Changing a nanobody against a CinA family protein from Pantoea

A serine on a helix of our target, a CinA family protein from Pantoea, sits at the center of the site we are examining. Small as it is, it is where the nanobody's first and third binding loops, CDR1 and CDR3, converge. The complexes described here are computed models, and every binding outcome is a prediction drawn from them rather than a measurement.

The target sequence is: MAKSLDQTAEQLGNILLSSGLHLATAESCTAGLISMTLAAVENSGDFYTSGFVTYSENAKIRLLGVRPDTLKQHTAVSEQTAREMVQGACARSGEPVGLSITGYAGPDGGEDGTPAGTIWFGWVLPDGRDEAECHQFSGDPKSVMEQGTQFALEGLIKRLQRADR

The starting nanobody is: AVQLQASGGGFVQPGGSLRLSCAASGFTFFIYIMNWFRQAPGKEREFVSEIKGIGGSTYYADSVKGRFTISRDNSKNTVYLQMNSLRAEDTATYYCAKANLAARRRGNKYYWGQGTQVTVSS

In silico complex, binder last:
């Protein structure tokens, strides 16, 4: 059936270690769940160096360099914010690989009508590209956070294993 | 399945040169660290050289620095070892390897190819 968070984090760690790459993360709605999931893997310090939990908009600006105009124009739950979060995490950490997550875990969605369970993801890849994706998950807030964590980790694995252009 | 096919070995006189190739398949070649190891009769397998996928950083055993050059061609999924100024001590079976560094447990750290014999005769 589906892999557990632990199994997914182990797989990602094996790819990163076997490639000589390190990962940094930027979280909002998952409140450190991605970082905790990665940190629970044995020898995680060999592939995971830093995680940023930027729960407020001001934290995103101050810690990750997310632009105030991006937050004003697009909100914290947006493609633009997810991309700036992951770019910021990589810039602050010096790591070539990153992932970010920002969204509405619930029970409430966005004031603009965006449903609860809507999460934007950002990834920075070793070749310098970044990518973003949006997905809507069902369930209570804890379930949304867990599904979002799984999706973020699996999304990075998929992108790291994609053939070079 | 990971497959690594090493070739290019042979007989050479001291001071000569050989170029080994290792064709790889069954994995996303460009991102992974690739290695060369060698094993002389009666000795344990020893590290020769390493090349990273991203950035292409290279590392060499002290015994081969300045004489051996590792390289890779990601478009051909191939890693190479250029061996110059060969010595009798370089006689060994040479193996290419893909790193398999498990995060959670100790296991085989490498997937190994079949070796290719290099004989440096005086």
């Amino acid at each position: 059936m589906a892999k557990s968070l632990d199994q997914t984090a182990e797989q990602l760690g094996n790819i990163l270690l076997s490639s000589g790459l390190h990962l940094a993360t930027a979280e909002s709605c998952t409140a450190g769940l991605i970082s905790m999931t990665l940190a629970a893997v044995e020898n995680s310090g060999d592939f995971y160096t830093s995680g940023f939990v930027t729960y407020s908009e001001n934290a995103k600006i101050r810690l990750l360099g997310v632009r105030p105009d991006t937050l004003k124009q697009h909100t914290a739950v947006s493609e633009q914010t997810a991309r700036e979060m992951v770019q910021g995490a990589c810039a602050r950490s010096g790591e070539p690989v990153g992932l970010s997550i920002t969204g509405y875990a619930g029970p409430d969605g966005g004031e603009d009508g965006t449903p609860a369970g809507t999460i934007w993801f950002g990834w920075v890849l070793p070749d310098g590209r970044d990518e973003a994706e949006c997905h809507q998950f069902s369930g209570d807030p804890k379930s949304v956070m867990e599904q979002g964590t799984q999706f973020a980790l699996e999304g990075l694995i998929k992108r790291l294993q994609r053939a070079d252009r | 399945a990971v497959q690594l096919q090493a070739s290019g070995g042979g007989f050479v006189q001291p001071g000569g040169s050989l170029r080994l190739s290792c064709a790889a398949s069954g994995f996303t070649f460009f991102i992974y660290i690739m290695n060369w190891f060698r094993q002389a009769p009666g000795k344990e397998r020893e590290f020769v050289s390493e090349i990273k996928g991203i950035g292409g950083s290279t590392y060499y055993a002290d015994s081969v620095k300045g004489r051996f050059t590792i390289s890779r061609d990601n478009s051909k999924n191939t890693v190479y070892l250029q061996m110059n100024s060969l010595r009798a001590e370089d006689t060994a079976t040479y193996y290419c390897a893909k790193a398999n560094l498990a995060a959670r447990r100790r296991g085989n750290k490498y997937y190994w190819g079949q070796g290719t014999q290099v004989t440096v005769s005086s």

Numbering runs sequentially along each chain and follows no antibody scheme. Our serine is target Ser18, surrounded by binder Tyr32, Ile33, Ala99 and Leu101. Each mutant is made from, and compared with, the best design so far, which we call the reference.

What happens with Arg104Ser, which puts a small polar side chain in place of a long, charged one in CDR3?

Result: The modelled interaction gets stronger, and this mutant becomes the reference. Arg104 lies against target Glu10 and Glu42 and forms a salt bridge with Glu10, whereas serine simply hydrogen bonds to Glu10. An exposed salt bridge competes with water and restrains a flexible side chain, so the shorter partner may reach the same glutamate at less cost.

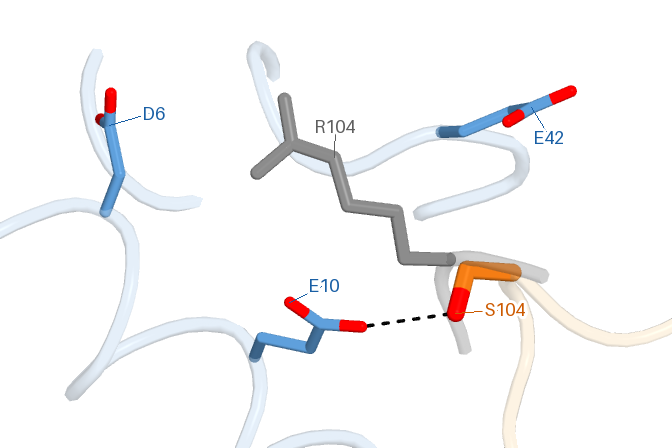
Arg104Ser is shown with the old side chain in gray, the new one in orange, and target Asp6, Glu10 and Glu42 in blue. Dashes in these pictures mark polar contacts in a single prediction; some don't hold up in repeat predictions, and the text doesn't count them.

How does Phe30Ser + Tyr32His, a pair of changes in CDR1, compare?

Result: This mutant is expected to be a far weaker binder. In the reference, binder Phe30 rests against target Arg165, and binder Tyr32 against target Ser18. The mutant cannot be placed reliably on the target, so its contacts are unknown. Loss of aromatic surface is a plausible cause, but we cannot assign it to either position.

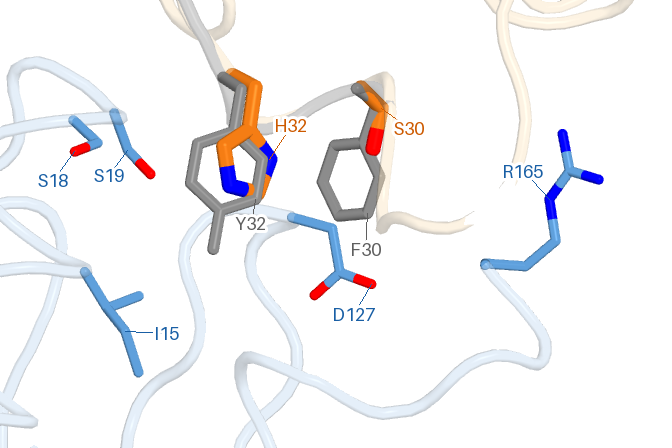
Phe30Ser + Tyr32His is laid onto the reference pose beside target Ser18, Ser19 and Arg165.

What do you expect from Asn100Leu + Leu101Gly, which in effect moves a leucine one place along CDR3?

Result: The modelled interaction gets much weaker. Binder Asn100 only grazes target Ser18, while Leu101 nestles against target Leu17 and Ser18 and hydrogen bonds to that serine through its backbone. No dependable arrangement emerges for the mutant. Glycine probably removes packing and loosens the loop, although the change at 100 may contribute.

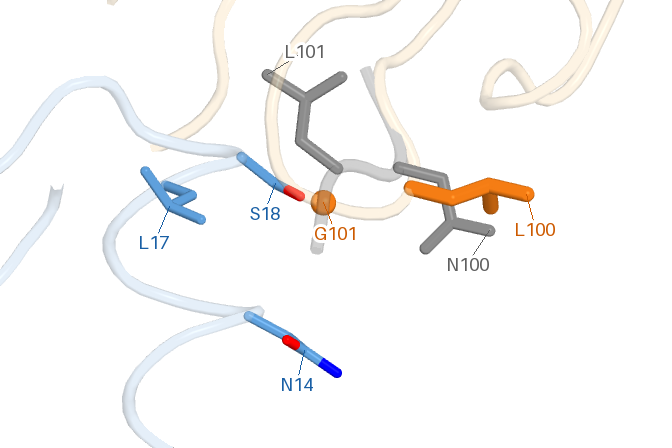
Asn100Leu + Leu101Gly is overlaid on the reference pose with target Asn14, Leu17 and Ser18.

Suppose CDR1 receives branched hydrocarbon side chains through Thr28Ile + Phe30Ile. What follows?

Result: Predicted binding falls sharply. In this reference, binder Thr28 brushes the target from Leu160 to Ala163, and binder Phe30 meets target Arg165. The mutant's position is too uncertain to give new contacts. Isoleucine offers neither threonine's hydroxyl nor phenylalanine's flat face, and either loss could matter.

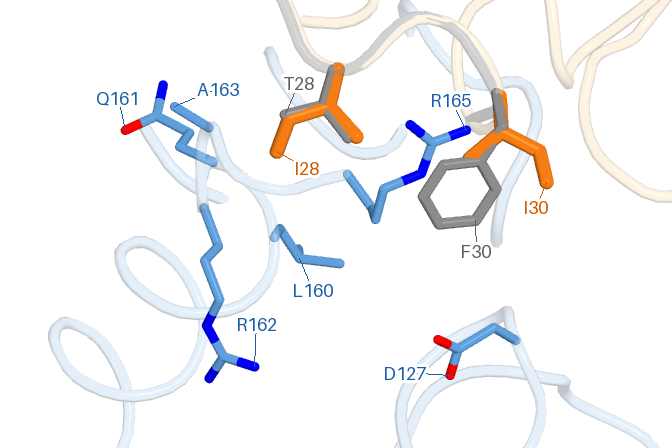
Thr28Ile + Phe30Ile is superimposed on the reference pose near target Leu160, Gln161, Arg162 and Arg165.

What about Phe30Tyr + Ile54Val, adding a hydroxyl in CDR1 and trimming a carbon in CDR2?

Result: We get a stronger predicted binder, and both changes enter the reference. Tyr30 lies against target Arg165 as phenylalanine does. Ile54 touches target Leu21 and Pro126, while Val54 keeps only the proline in this model. These contacts do not explain the gain, and neither change is tested alone.

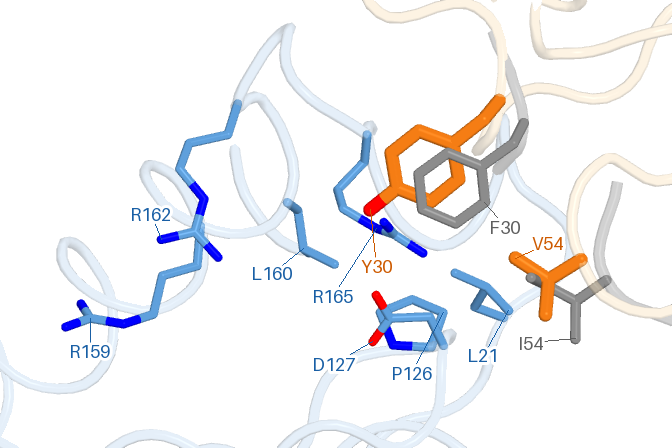
Phe30Tyr + Ile54Val appears with target Leu21, Pro126 and Arg165.

In this setting, what does Ser104Arg do by returning the original residue to CDR3?

Result: The modelled interaction gets far weaker, so Ser104 stays. The hydroxyl that bonds to target Glu10 is gone, and no trustworthy placement shows whether the salt bridge returns. The direction agrees with our first comparison, though the contacts do not explain why the difference is now so large.

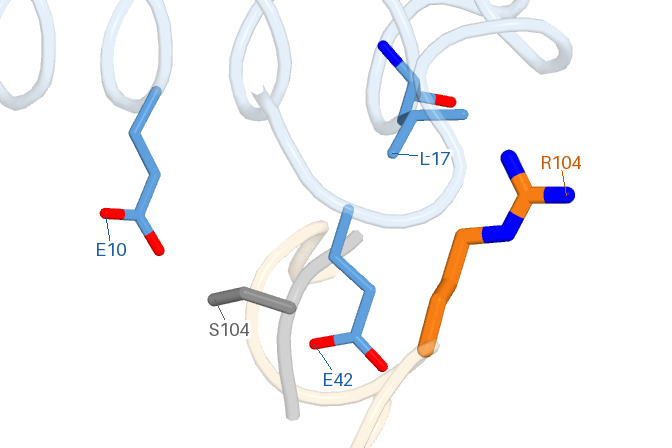
Ser104Arg is laid onto the reference pose beside target Glu10, Leu17 and Glu42.

How does the neighboring CDR3 position respond to Ala103Lys?

Result: A much weaker binder is expected. The backbone of Ala103 hydrogen bonds to target Asn14 and Asn43, and the residue fits against target Phe47. Lysine trades these contacts for a salt bridge with target Glu10, while binder Ser104 loses its own bond to that glutamate. The new charge pair apparently cannot repay the loss of a closely seated loop.

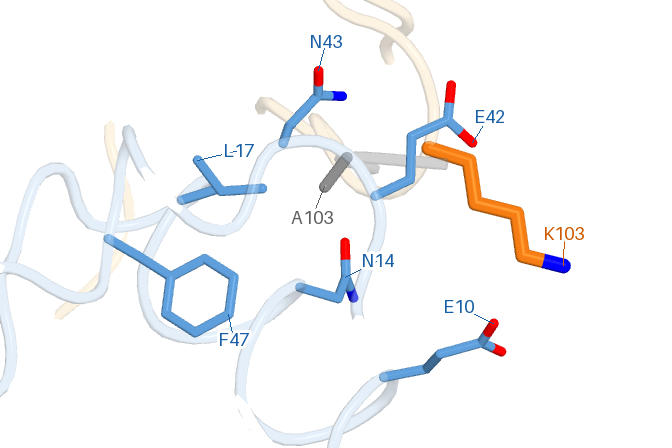
Ala103Lys is shown among target Glu10, Asn14, Asn43 and Phe47.

Where would you place Thr28Tyr + Ala103Ser, which adds a ring to CDR1 and a hydroxyl to CDR3?

Result: Its computed interaction is far weaker. In the current reference, binder Thr28 sits against target Gln161 and hydrogen bonds to its backbone, while binder Ala103 engages target Asn14, Asn43 and Phe47. The mutant has no reliable docked position. Either enlarged side chain might disturb a close fit, and this pair cannot tell us which.

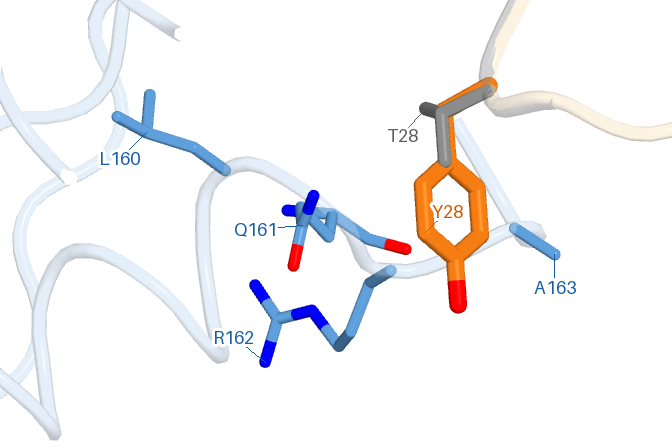
Thr28Tyr is overlaid on the reference pose with target Leu160, Gln161, Arg162 and Ala163.

And what if the CDR3 change is Ala103Arg, on its own?

Result: The modelled interaction weakens greatly. Arginine finds no lasting partner on the target, alanine's contacts with target Asn14, Asn43 and Phe47 disappear, and binder Ser104 again lets go of target Glu10. Together with lysine, this suggests that a long, positive side chain here unseats its neighbor as well as its own backbone.

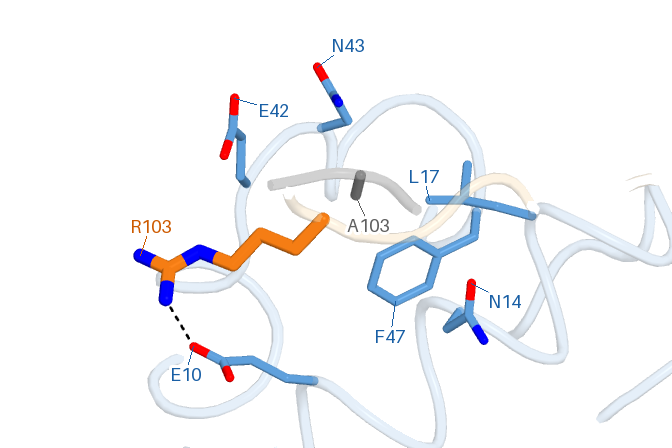
Ala103Arg appears with target Glu10, Asn14, Asn43 and Phe47.

Back in CDR1, what comes of Ile33Asn, a polar replacement of similar size?

Result: The mutant is predicted to bind much more weakly. Ile33 makes a backbone-to-backbone hydrogen bond with target Ser18 and covers parts of Ser18 and Ser19. Asparagine has the same backbone, yet the mutant cannot be positioned with confidence. The hydrocarbon side chain may be what holds that bond in place and shelters it from water.

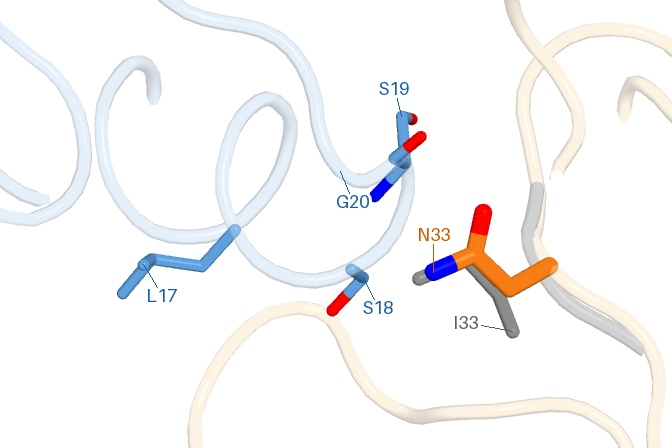
Ile33Asn is superimposed on the reference pose near target Leu17, Ser18, Ser19 and Gly20.

Thr28Val + Leu101Asn makes CDR1 less polar and CDR3 more so. Which way does it go?

Result: The modelled interaction gets much weaker. Valine lacks the hydroxyl that Thr28 can offer the backbone of target Gln161, and asparagine lacks the nonpolar surface that Leu101 sets against target Leu17 and Ser18. With the mutant's placement unresolved, we can only infer that similar shape is insufficient at one or both positions.

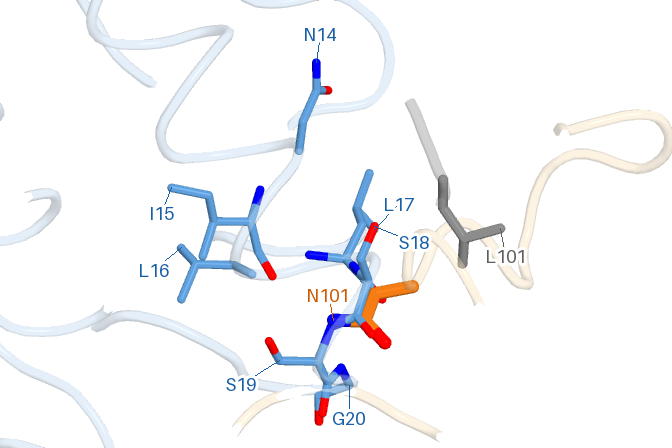
Leu101Asn is laid onto the reference pose beside the target stretch from Asn14 to Gly20.

What is your guess for Tyr30Met + Tyr32His, both in CDR1?

Result: Expect a far weaker binder. The reference tyrosines lean on target Arg165 and Ser18 respectively, and the mutant yields no credible complex to compare. Both mutants containing Tyr32His fare badly, which casts suspicion on the smaller, more polar ring. Each also alters position 30, however, so the case remains open.

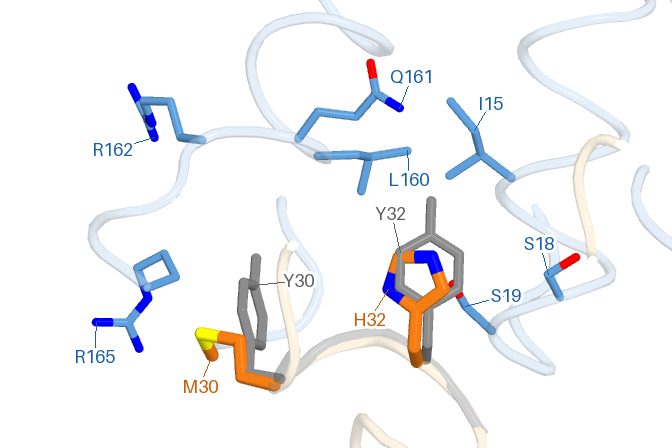
Tyr30Met + Tyr32His is overlaid on the reference pose with target Ser18, Gln161 and Arg165.

What does a negative charge do in CDR3, introduced by Leu101Asp alone?

Result: Predicted binding drops steeply. Leucine lies against target Leu17 and Ser18, with its backbone bonded to the serine, while the aspartate mutant has no well-defined placement. Burying a carboxylate beside a target leucine is probably costly. This single change supports what the glycine and asparagine mutants suggest, that position 101 needs hydrophobic bulk.

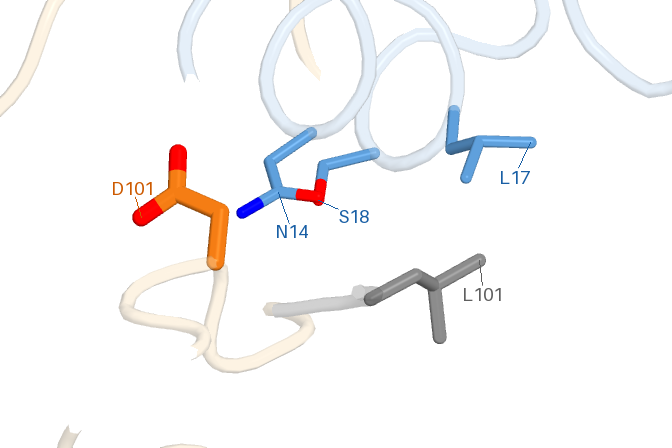
Leu101Asp is superimposed on the reference pose near target Asn14, Leu17 and Ser18.

How does CDR3 take to the more rigid backbone of Ser104Pro?

Result: The modelled interaction gets weaker, and the reference stands. Proline touches target Glu10 but cannot donate serine's hydrogen bond, and binder Ala103 loses its backbone bond to target Asn43. The ring seems to cost both a polar contact and some of the neighboring loop's fit.

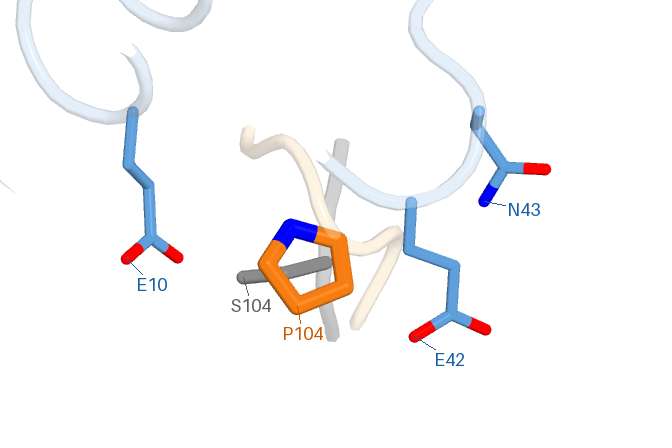
Ser104Pro is shown with target Glu10, Glu42 and Asn43.

What happens when Tyr30Arg + Lys109Glu adds a charge in CDR1 and reverses one in CDR3?

Result: This mutant is expected to be a stronger binder, and both changes pass into the reference. Where Tyr30 rests on target Arg165, Arg30 hydrogen bonds to the backbone of target Arg162. Binder position 109 has no persistent target contact as either lysine or glutamate. The new bond is a reasonable explanation, but Glu109 could act indirectly through overall charge or loop shape.

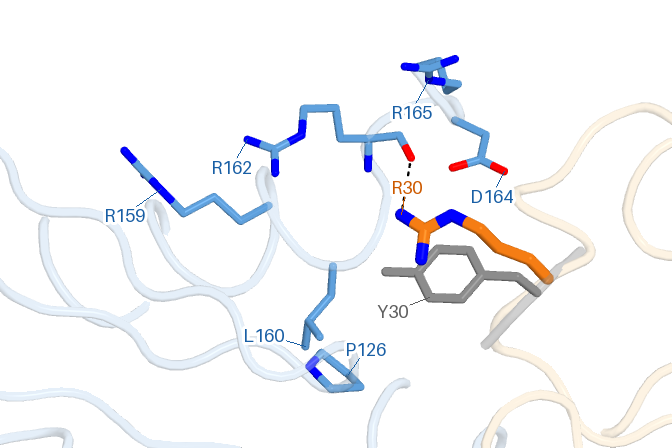
Tyr30Arg appears with target Arg159, Arg162, Asp164 and Arg165.

What does an amide side chain in CDR3 do, through Ala102Asn?

Result: The modelled interaction is essentially unchanged, and the reference keeps Ala102. Alanine skims target Asn14 and Leu17, whereas asparagine settles against Asn14. Its closer contact may only just offset the cost of taking an amide partly out of water.

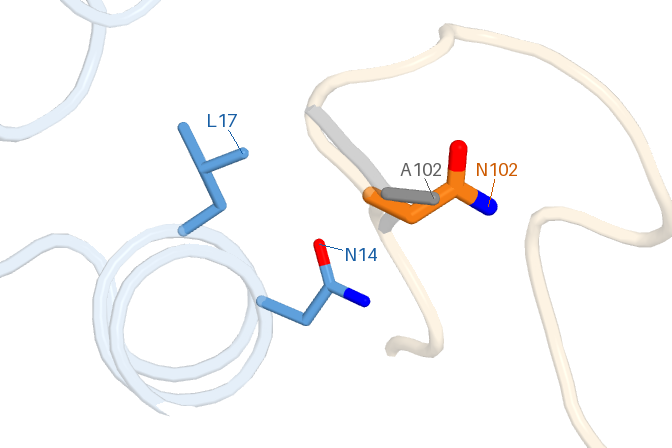
Ala102Asn is shown beside target Asn14 and Leu17.

The best design overall carries Phe30Arg + Ile54Val + Arg104Ser + Lys109Glu relative to the start. It is expected to be a much stronger binder than the starting nanobody, although confidence in its modelled interface is only moderate.

Its sequence is: AVQLQASGGGFVQPGGSLRLSCAASGFTFRIYIMNWFRQAPGKEREFVSEIKGVGGSTYYADSVKGRFTISRDNSKNTVYLQMNSLRAEDTATYYCAKANLAASRRGNEYYWGQGTQVTVSS

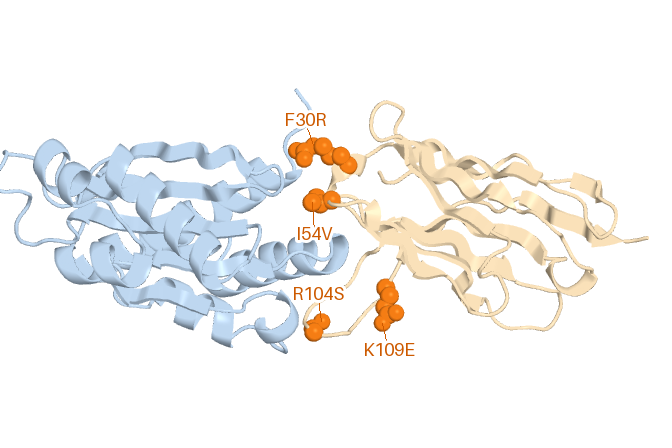
The whole final complex shows the target in pale blue and the binder in pale orange, with side chains that differ from the start as orange spheres.

So what does this target want from a binder? Around target Ser18 and Ser19, the predictions favor backbone hydrogen bonds accompanied by hydrophobic side chains, supplied by binder Ile31, Ile33 and Leu101, with Ala99 alongside. They also favor keeping binder Thr28 and Tyr32, both hydrogen bonded to target Gln161 in the final model, though neither is changed in isolation.

Near target Glu10, Asn14 and Asn43, the predictions favor small binder residues: alanine at 103, whose backbone bonds to the asparagines, and serine at 104, although its bond to Glu10 is not evident in the final model. That model also shows binder Arg105 in a salt bridge with target Asp46, binder Val54 against target Leu21 and Pro126, and binder Arg30 reaching the target backbone. The support for Val54 and Arg30 comes only from paired changes.

The predictions argue against asparagine at binder position 33, a loss of hydrophobic bulk at 101, long positive side chains at 103 or 104, and proline at 104. On this surface, they favor a closely seated loop over a salt bridge to target Glu10.